The target is the protein component of ribonuclease P from Croceimicrobium, an enzyme that trims the 5′ end of precursor tRNAs.

Target sequence: MDQSFPQNERLKSPQRISEIYTSGTKLKHSFFLLFYLAGEEEQSRIAFAVPKRKIASAVGRNRIKRKLREIYRLHKEALPQEAPQDFILLYLGAADADYQKLEKAYLKLWEKWHNAPKV

The binder is a 125-residue nanobody, starting from this sequence: QVQLVETGGGLVQTGGSLRLSCKASGRNFVIIAMGWFRQAPGKERDFVAKIFWYGNDTTYADSVKGRFTISRDNASNMVYLLMNNLKPEDTAVYYCAAEAFDISYPDIDNLYEYWGQGTQVTVSS

This is the structural model for those sequences.
Amino acid sequence: MDQSFPQNERLKSPQRISEIYTSGTKLKHSFFLLFYLAGEEEQSRIAFAVPKRKIASAVGRNRIKRKLREIYRLHKEALPQEAPQDFILLYLGAADADYQKLEKAYLKLWEKWHNAPKV
Amino acid sequence: QVQLVETGGGLVQTGGSLRLSCKASGRNFVIIAMGWFRQAPGKERDFVAKIFWYGNDTTYADSVKGRFTISRDNASNMVYLLMNNLKPEDTAVYYCAAEAFDISYPDIDNLYEYWGQGTQVTVSS
Repeated sequence: MDQSFPQNERLKSPQRISEIYTSGTKLKHSFFLLFYLAGEEEQSRIAFAVPKRKIASAVGRNRIKRKLREIYRLHKEALPQEAPQDFILLYLGAADADYQKLEKAYLKLWEKWHNAPKV
Repeated sequence: QVQLVETGGGLVQTGGSLRLSCKASGRNFVIIAMGWFRQAPGKERDFVAKIFWYGNDTTYADSVKGRFTISRDNASNMVYLLMNNLKPEDTAVYYCAAEAFDISYPDIDNLYEYWGQGTQVTVSS
């Protein structure tokens, strides 16, 4: 099972990020808000957003991002497997969320994604 | 830039009802949540209610729960606060607030807070 997060799975383009925020489909679960559009590449890509307004400490933001990247690496099968997508996963929770709470909400978010009406 | 404009304030008798409206306008923004705060004379600004722009999540201050209802119309970028069974202690300037991304400078983490100028609500005895 691939448990890496290589460059081709990372969403980095500022123009694409702006497009996903503006035009993307939105799905809310707990402290997550997912934005997504049909992918531009053959591989799905994801970026993790942790707003400074929600978590002022850079150390705190980096801690959350590290946990989310780890959860992503360990649960890639939870993401869609058919058509490539570009995702932004926005975290709106507190800096002190424990790993198990993040993991549970993350997995439930993808269950909701799979059950949502398809565009 | 997002500008927020509140309307619907005024004078109302105890037990009465009032509906506040707030319109978000401008370019290059994506609203994540909107809400209401209030500031009574000599007091700090207090949270009243918040609604997420996506999904069904709302939050209310305990002092208004069951009396106030927040709602939204995403197509018009409007948020509303229906205030029922008003009391003299509800007298305050009510401020609309929004959390939004500014996509003119698309940093993935740039969520900003915007405020309106406020509208006066006065509840007479």

The target's site spans a helix carrying Ile17 and Tyr21, strands carrying Leu33, Phe35 and Ala49, and a basic loop running through Pro51, Lys52, Arg53 and Lys54. Numbering is sequential along each chain, not by an antibody scheme.

All structures and binding effects here come from computation, not measurement. Each variant is made from, and compared with, the best design so far, called the template.

## Aspartate at 113

The first swap puts aspartate in place of the binder's Glu113, a CDR3 residue that lies against the target's Arg53 and forms a salt bridge with it. Modelled in complex with the target, this variant is seemingly a weaker binder. Aspartate keeps both interactions, but the binder's Glu99 loses its own bridge to that arginine, which may be the cost.

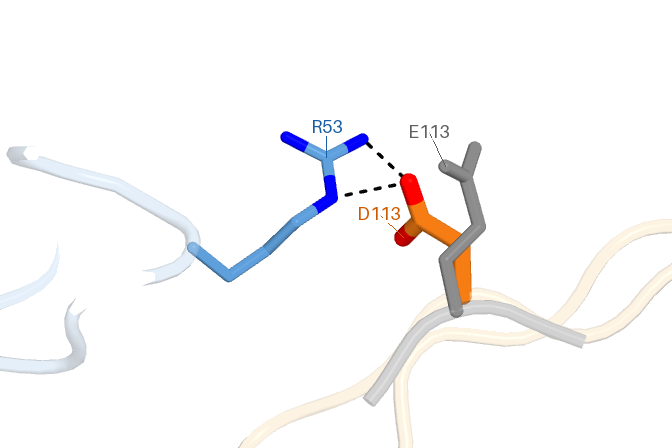
Aspartate in place of Glu113 beside Arg53, with the old side chain gray, the new one orange and target residues blue. Throughout, dashed lines are the polar contacts of just the one model drawn; a bond that most other predictions lack is treated as absent in the text.

## Lysine at 54

Lysine goes in place of Tyr54, which rests on the target's Lys26 and Leu33 from CDR2. The swap likely disfavors complex formation strongly. No reliable binding arrangement emerges, perhaps because a flat packing surface gives way to a positive charge beside a target lysine.

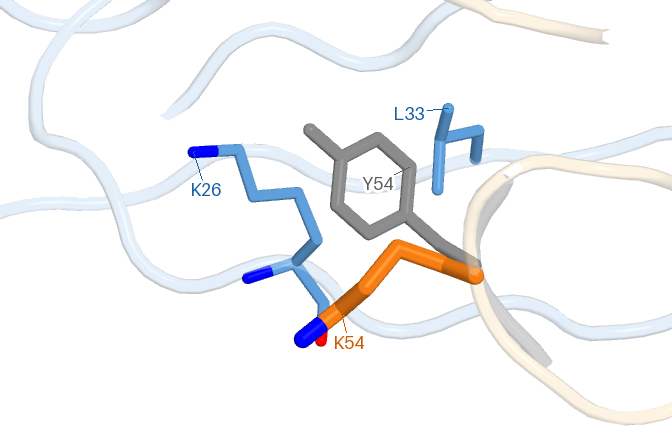
Lysine in place of Tyr54, overlaid on the template's pose, with the target's Lys26 and Leu33.

## Glycine at 113

Glycine in place of Glu113 removes the side chain that pairs with the target's Arg53. The predicted effect is that binding gets stronger, and this variant becomes the template. Glycine only grazes the arginine, while the binder's Leu111 gains contact with the target's Arg53 and Lys54. With the binder's Glu99 already serving Arg53, a second acid appears unnecessary.

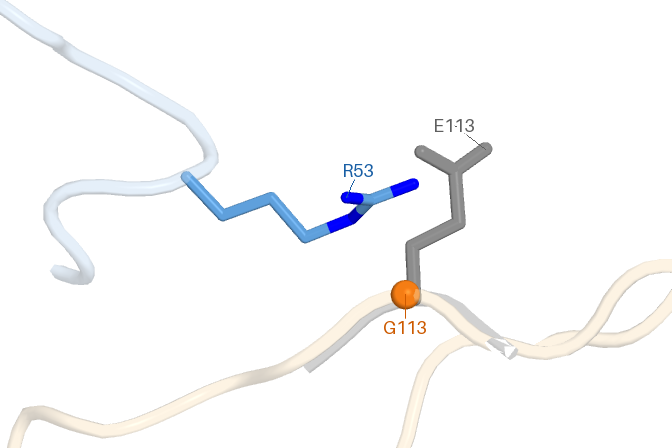
Glycine in place of Glu113, near the target's Arg53.

## Glycine at 111

Next comes glycine in place of Leu111, which lies across the target's Pro51, Arg53 and Lys54. This yields a much looser binder in the prediction. Glycine makes a backbone hydrogen bond with Arg53 and new contacts appear elsewhere, but these apparently cannot replace leucine's nonpolar cover over the loop.

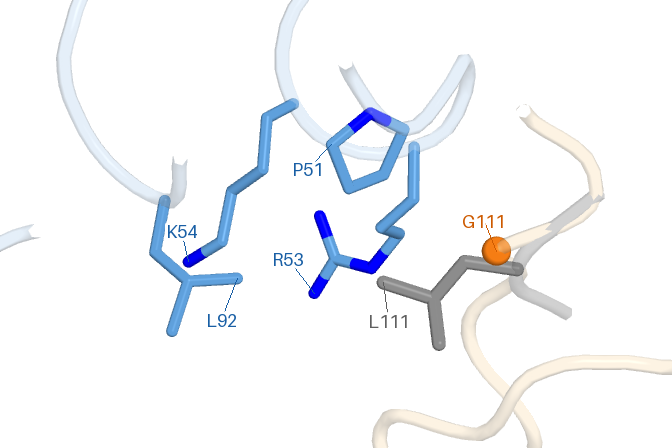
Glycine in place of Leu111, with the target's Pro51, Arg53, Lys54 and Leu92.

## Threonine at 103, glutamine at 112

This variant has threonine in place of Ile103, which touches the target's Tyr21 and Thr22, and glutamine in place of Tyr112, which brushes the target's Arg53. As modelled, it is a stronger binder, so both swaps enter the template. Thr103 trades packing for a backbone hydrogen bond to the target's Ser18, while Gln112 stays peripheral. A smaller, polar residue may suit this stretch of helix, but neither swap can be credited alone.

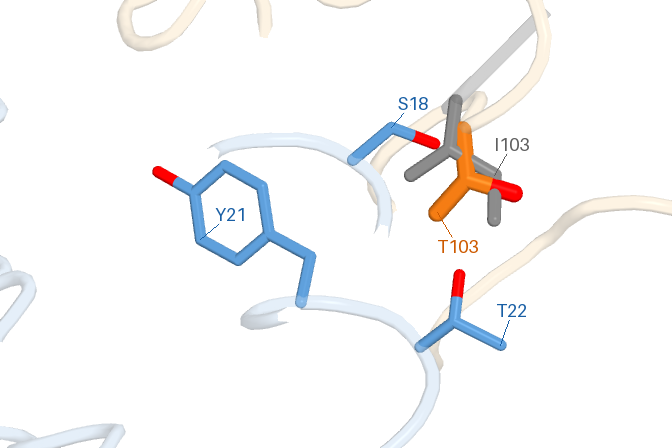
Threonine in place of Ile103, with the target's Ser18, Tyr21 and Thr22.

## Aspartate at 99

Aspartate goes in place of Glu99, the CDR3 acid that bridges the target's Arg53 and Lys54. This likely leaves complex formation about unchanged, and the template stays. Both salt bridges survive, suggesting that the shorter acid reaches far enough.

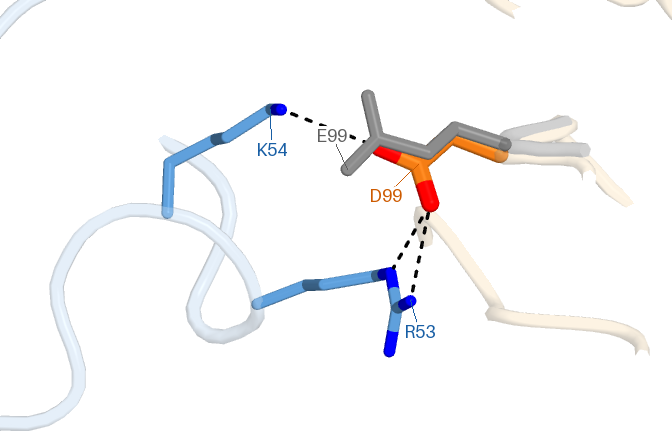
Aspartate in place of Glu99, with the target's Arg53 and Lys54.

## Lysine at 55, phenylalanine at 106

Here lysine stands in place of Gly55, at the fringe of the target's Lys28, and phenylalanine in place of Pro106, which meets the target's Pro14. The predicted effect is far weaker binding. The model finds no dependable pose. Charge repulsion or a reshaped CDR3 could each be responsible.

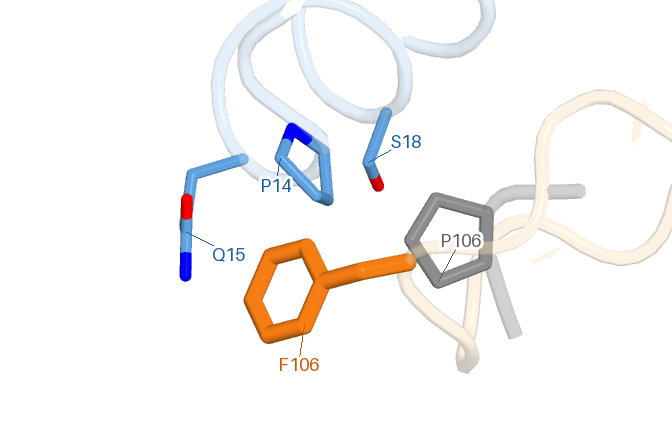
Phenylalanine in place of Pro106, overlaid on the template's pose, with the target's Pro14, Gln15 and Ser18.

## Alanine at 99

Alanine in place of Glu99 removes the acid facing the target's Arg53 and Lys54. The swap is predicted to yield a looser binder. Both salt bridges vanish and alanine hardly reaches Arg53. Together with the aspartate result, this suggests that charge matters here more than exact length.

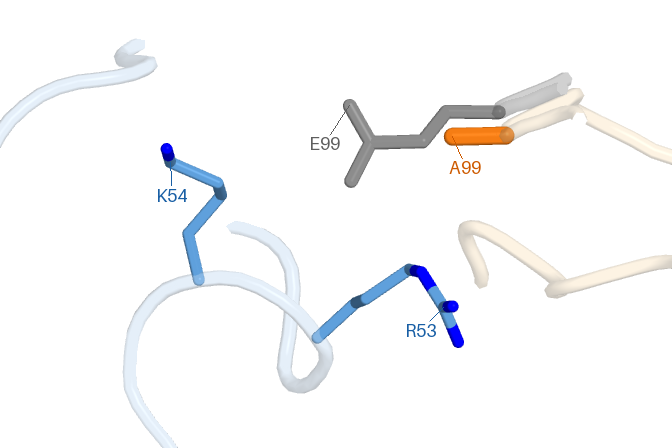
Alanine in place of Glu99, with the target's Arg53 and Lys54.

## Isoleucine at 50, phenylalanine at 54

CDR2 takes isoleucine in place of Lys50, which sits near the like-charged Lys54 of the target, and phenylalanine in place of Tyr54, which rests on the target's Lys26 and Leu33. The modelled variant is seemingly a far weaker binder. Ile50 makes no lasting target contact, and Phe54 keeps the tyrosine's partners. The contacts do not explain the drop.

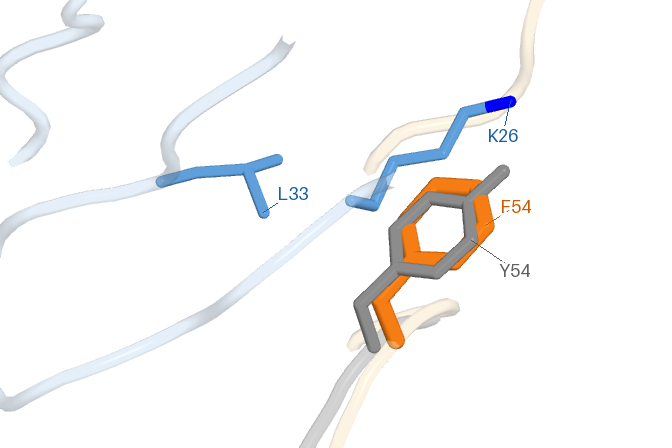
Phenylalanine in place of Tyr54, with the target's Lys26 and Leu33.

## Glutamine at 50, phenylalanine at 108

Glutamine goes in place of Lys50, near the target's Lys54, and phenylalanine in place of Ile108. That isoleucine nestles among the target's Ile17, Tyr21, Ala47, Ala49 and Ile88, with a backbone hydrogen bond to Tyr21. The pair likely disfavors complex formation. Gln50 finds no stable partner, Phe108 merely skims Tyr21, and the binder's Asp109 lets go of the target's Val50. The ring may be too bulky for the pocket, though the swaps are not separated.

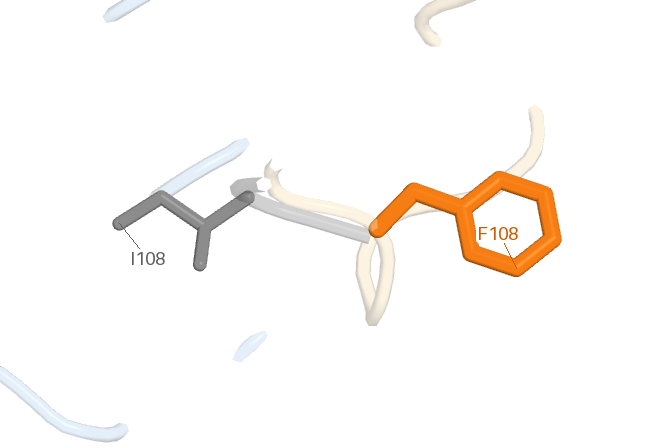
Phenylalanine in place of Ile108, with the template overlaid on the variant's pose and no target residue near enough to draw.

## Tyrosine at 108

Tyrosine in place of Ile108 changes the same pocket residue on its own. The expected effect is that binding gets weaker. Tyrosine keeps the hydrogen bond and touches the target's Ile17, Ala47 and Ala49, but loses packing with Tyr21 and Ile88. A compact, branched side chain probably fits better than a ring.

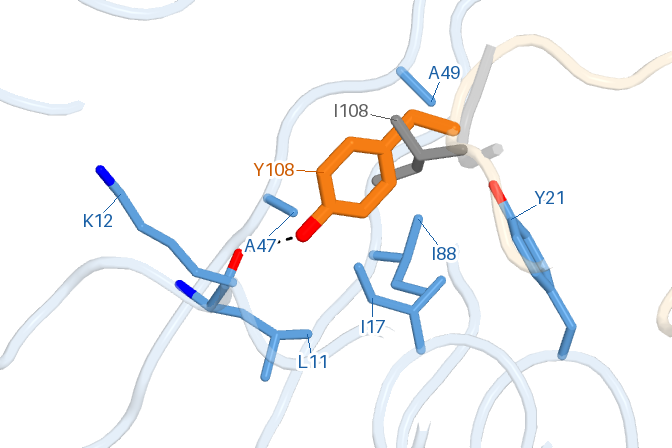
Tyrosine in place of Ile108, with target residues including Ile17, Tyr21, Ala47, Ala49 and Ile88.

## Leucine at 113

Leucine goes in place of Gly113, which hardly contacts the target's Arg53. This yields a predicted binder roughly equivalent to the template, which is kept. Leu113 now leans on the arginine while the binder's Leu111 loses that contact, so the exchange may simply cancel out.

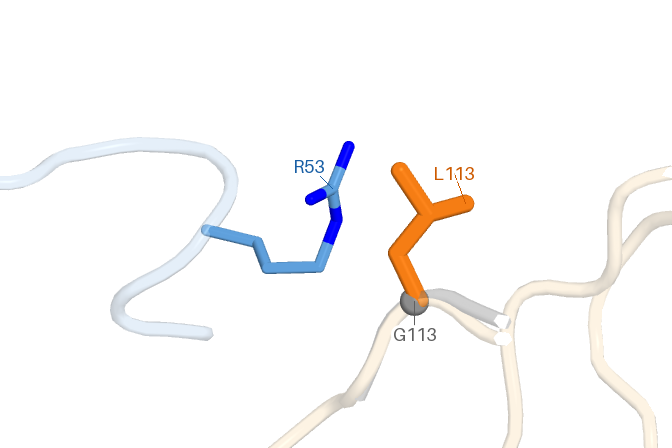
Leucine in place of Gly113, beside the target's Arg53.

## Arginine at 111

This variant has arginine in place of Leu111, which now covers the target's Pro51 and Arg53. Modelled with the target, it is seemingly a much weaker binder. It settles into no trustworthy pose, plausibly because a positive charge replaces a nonpolar contact against an already basic loop.

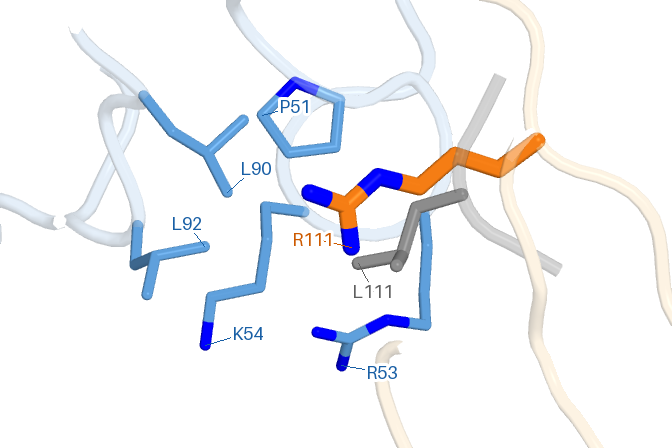
Arginine in place of Leu111, with the target's Pro51, Arg53, Lys54, Leu90 and Leu92.

## Isoleucine at 101

Isoleucine goes in place of Phe101, a CDR3 residue touching the target's Tyr21 and Leu90. The swap likely favors complex formation and joins the template. Ile101 keeps Tyr21 and exchanges Leu90 for Phe35. The binder's Asp109 now meets the target's Pro51, and its hydrogen bond moves from the backbone of Val50 to that of Lys52. The smaller hydrophobe may let CDR3 seat better, although the binder's Val30 and Ile108 lose packing with Tyr21.

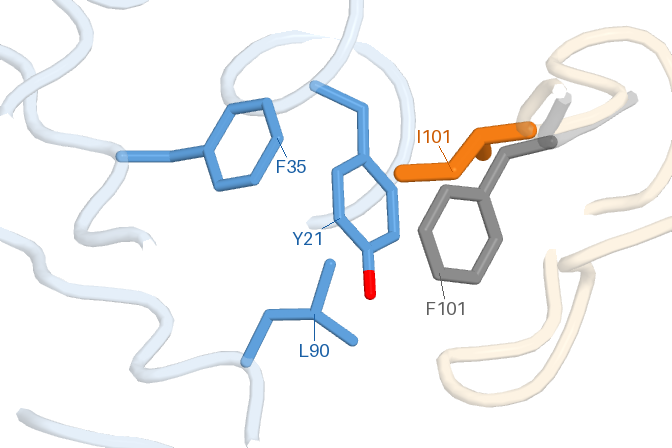
Isoleucine in place of Phe101, with the target's Tyr21, Phe35 and Leu90.

## Aspartate at 52, tyrosine at 99

Aspartate stands in place of Phe52, which lies on the target's Lys28 and Leu92, and tyrosine in place of Glu99, partner to the target's Arg53 and Lys54. The computed effect is weaker binding. Asp52 gains a salt bridge to Lys28 but gives up the ring's packing. Tyr99 touches Arg53 but forms neither bridge. Either loss could matter, and the second echoes the alanine variant.

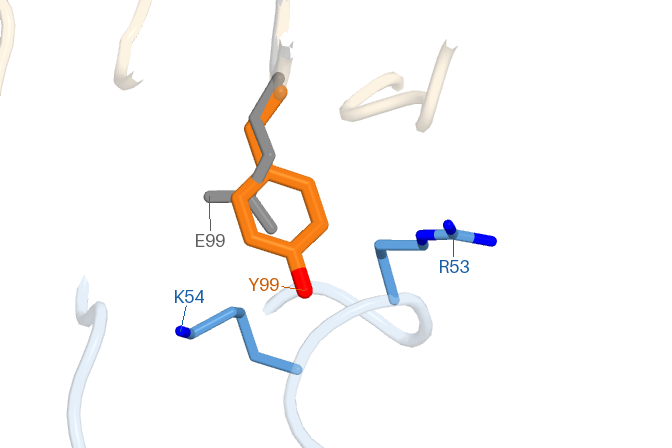
Tyrosine in place of Glu99, with the target's Arg53 and Lys54.

## Phenylalanine at 32, glutamine at 101

Phenylalanine goes in place of Ile32, a CDR1 residue on the target's Leu33 and Leu92, and glutamine in place of Ile101, on the target's Tyr21 and Phe35. Together they yield a far looser binder in the model. Phe32 spreads across Tyr21, Leu33, Phe35 and Leu90, while Gln101 retains only Tyr21. Crowding by the ring, or a polar amide on a greasy patch, may outweigh the added contacts.

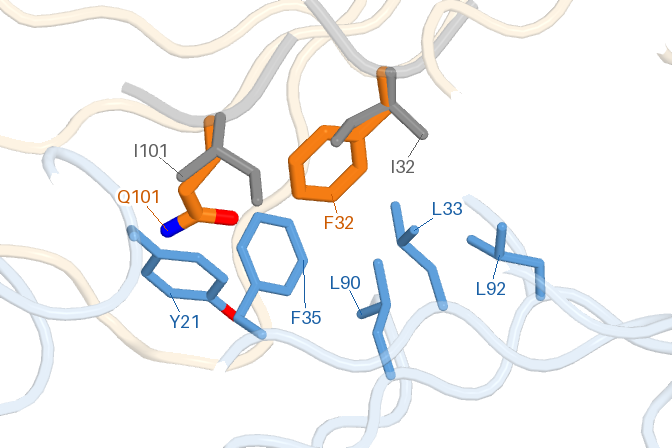
Phenylalanine in place of Ile32 and glutamine in place of Ile101, with the target's Tyr21, Leu33, Phe35, Leu90 and Leu92.

## Aspartate at 99, valine at 108

This variant combines aspartate in place of Glu99, which bridges the target's Arg53 and Lys54, with valine in place of the pocket-filling Ile108. As modelled, it is seemingly no different as a binder, and the template stays. Asp99 holds both bridges. Val108 keeps the hydrogen bond to the target's Tyr21 but packs only against Ala49, so the pocket appears more tolerant of a smaller side chain than of a ring.

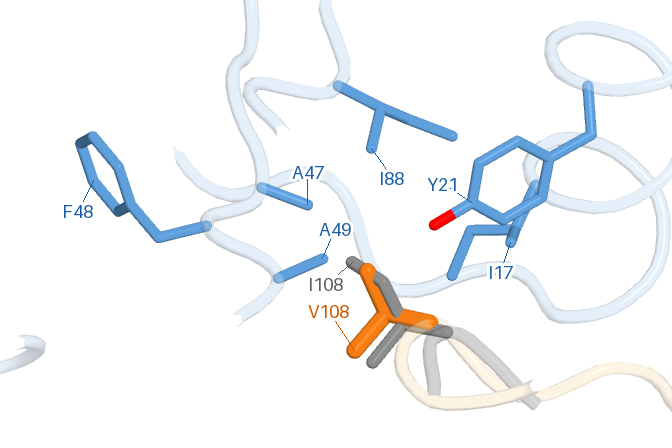
Valine in place of Ile108, with target residues including Ile17, Tyr21, Ala47, Ala49 and Ile88.

## Isoleucine at 109

Isoleucine goes in place of Asp109, which touches the target's Pro51 and hydrogen-bonds to the backbone of Lys52. This likely disfavors complex formation. Ile109 contacts the target's Ala49 and Pro51, but the hydrogen bond is gone, and the binder's Ile101 slips off the target's Phe35. The added packing apparently cannot replace a polar anchor.

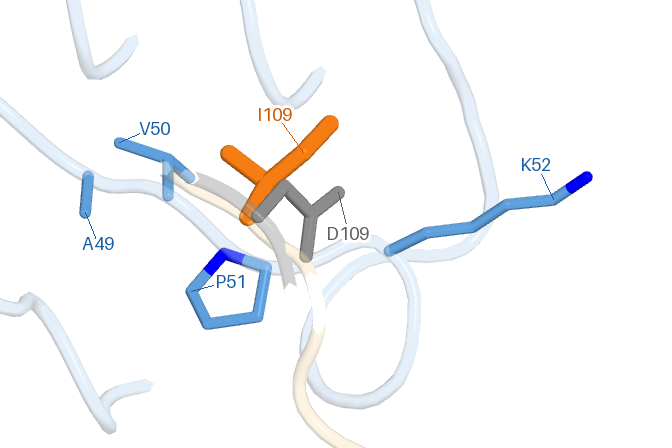
Isoleucine in place of Asp109, with the target's Ala49, Val50, Pro51 and Lys52.

## What the target wants

The best design carries Ile101, Thr103, Gln112 and Gly113. It is predicted to bind far better than the starting nanobody, with a confidently modelled interface.

Final sequence: QVQLVETGGGLVQTGGSLRLSCKASGRNFVIIAMGWFRQAPGKERDFVAKIFWYGNDTTYADSVKGRFTISRDNASNMVYLLMNNLKPEDTAVYYCAAEAIDTSYPDIDNLQGYWGQGTQVTVSS

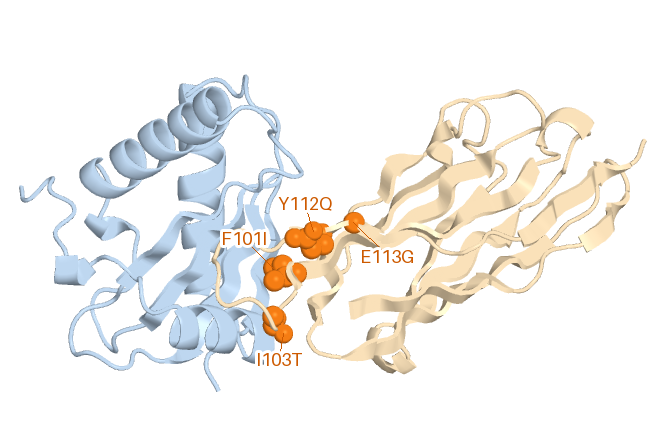
The final complex, with the target pale blue, the binder pale orange and side chains that differ from the start as orange spheres.

The predictions favor a CDR3 that sets compact hydrophobes against the target's helix and strands: isoleucine at 101, and isoleucine or valine at 108. For the target's basic loop, they favor an acid at 99, a hydrogen-bonding aspartate at 109 and leucine at 111. Position 113 does better with glycine or leucine than with an acid, and Thr103 and Gln112 are supported only as a pair.

In the binder's other loops, the predictions favor keeping Ile32, Phe52 and Tyr54 on the surface around the target's Leu33 and Leu92, along with Lys50, though of these only Tyr54 is tested alone. They argue against rings at 108, against stripping the side chain from 111 or the charge from 99, and especially against new positive charges at 54 or 111.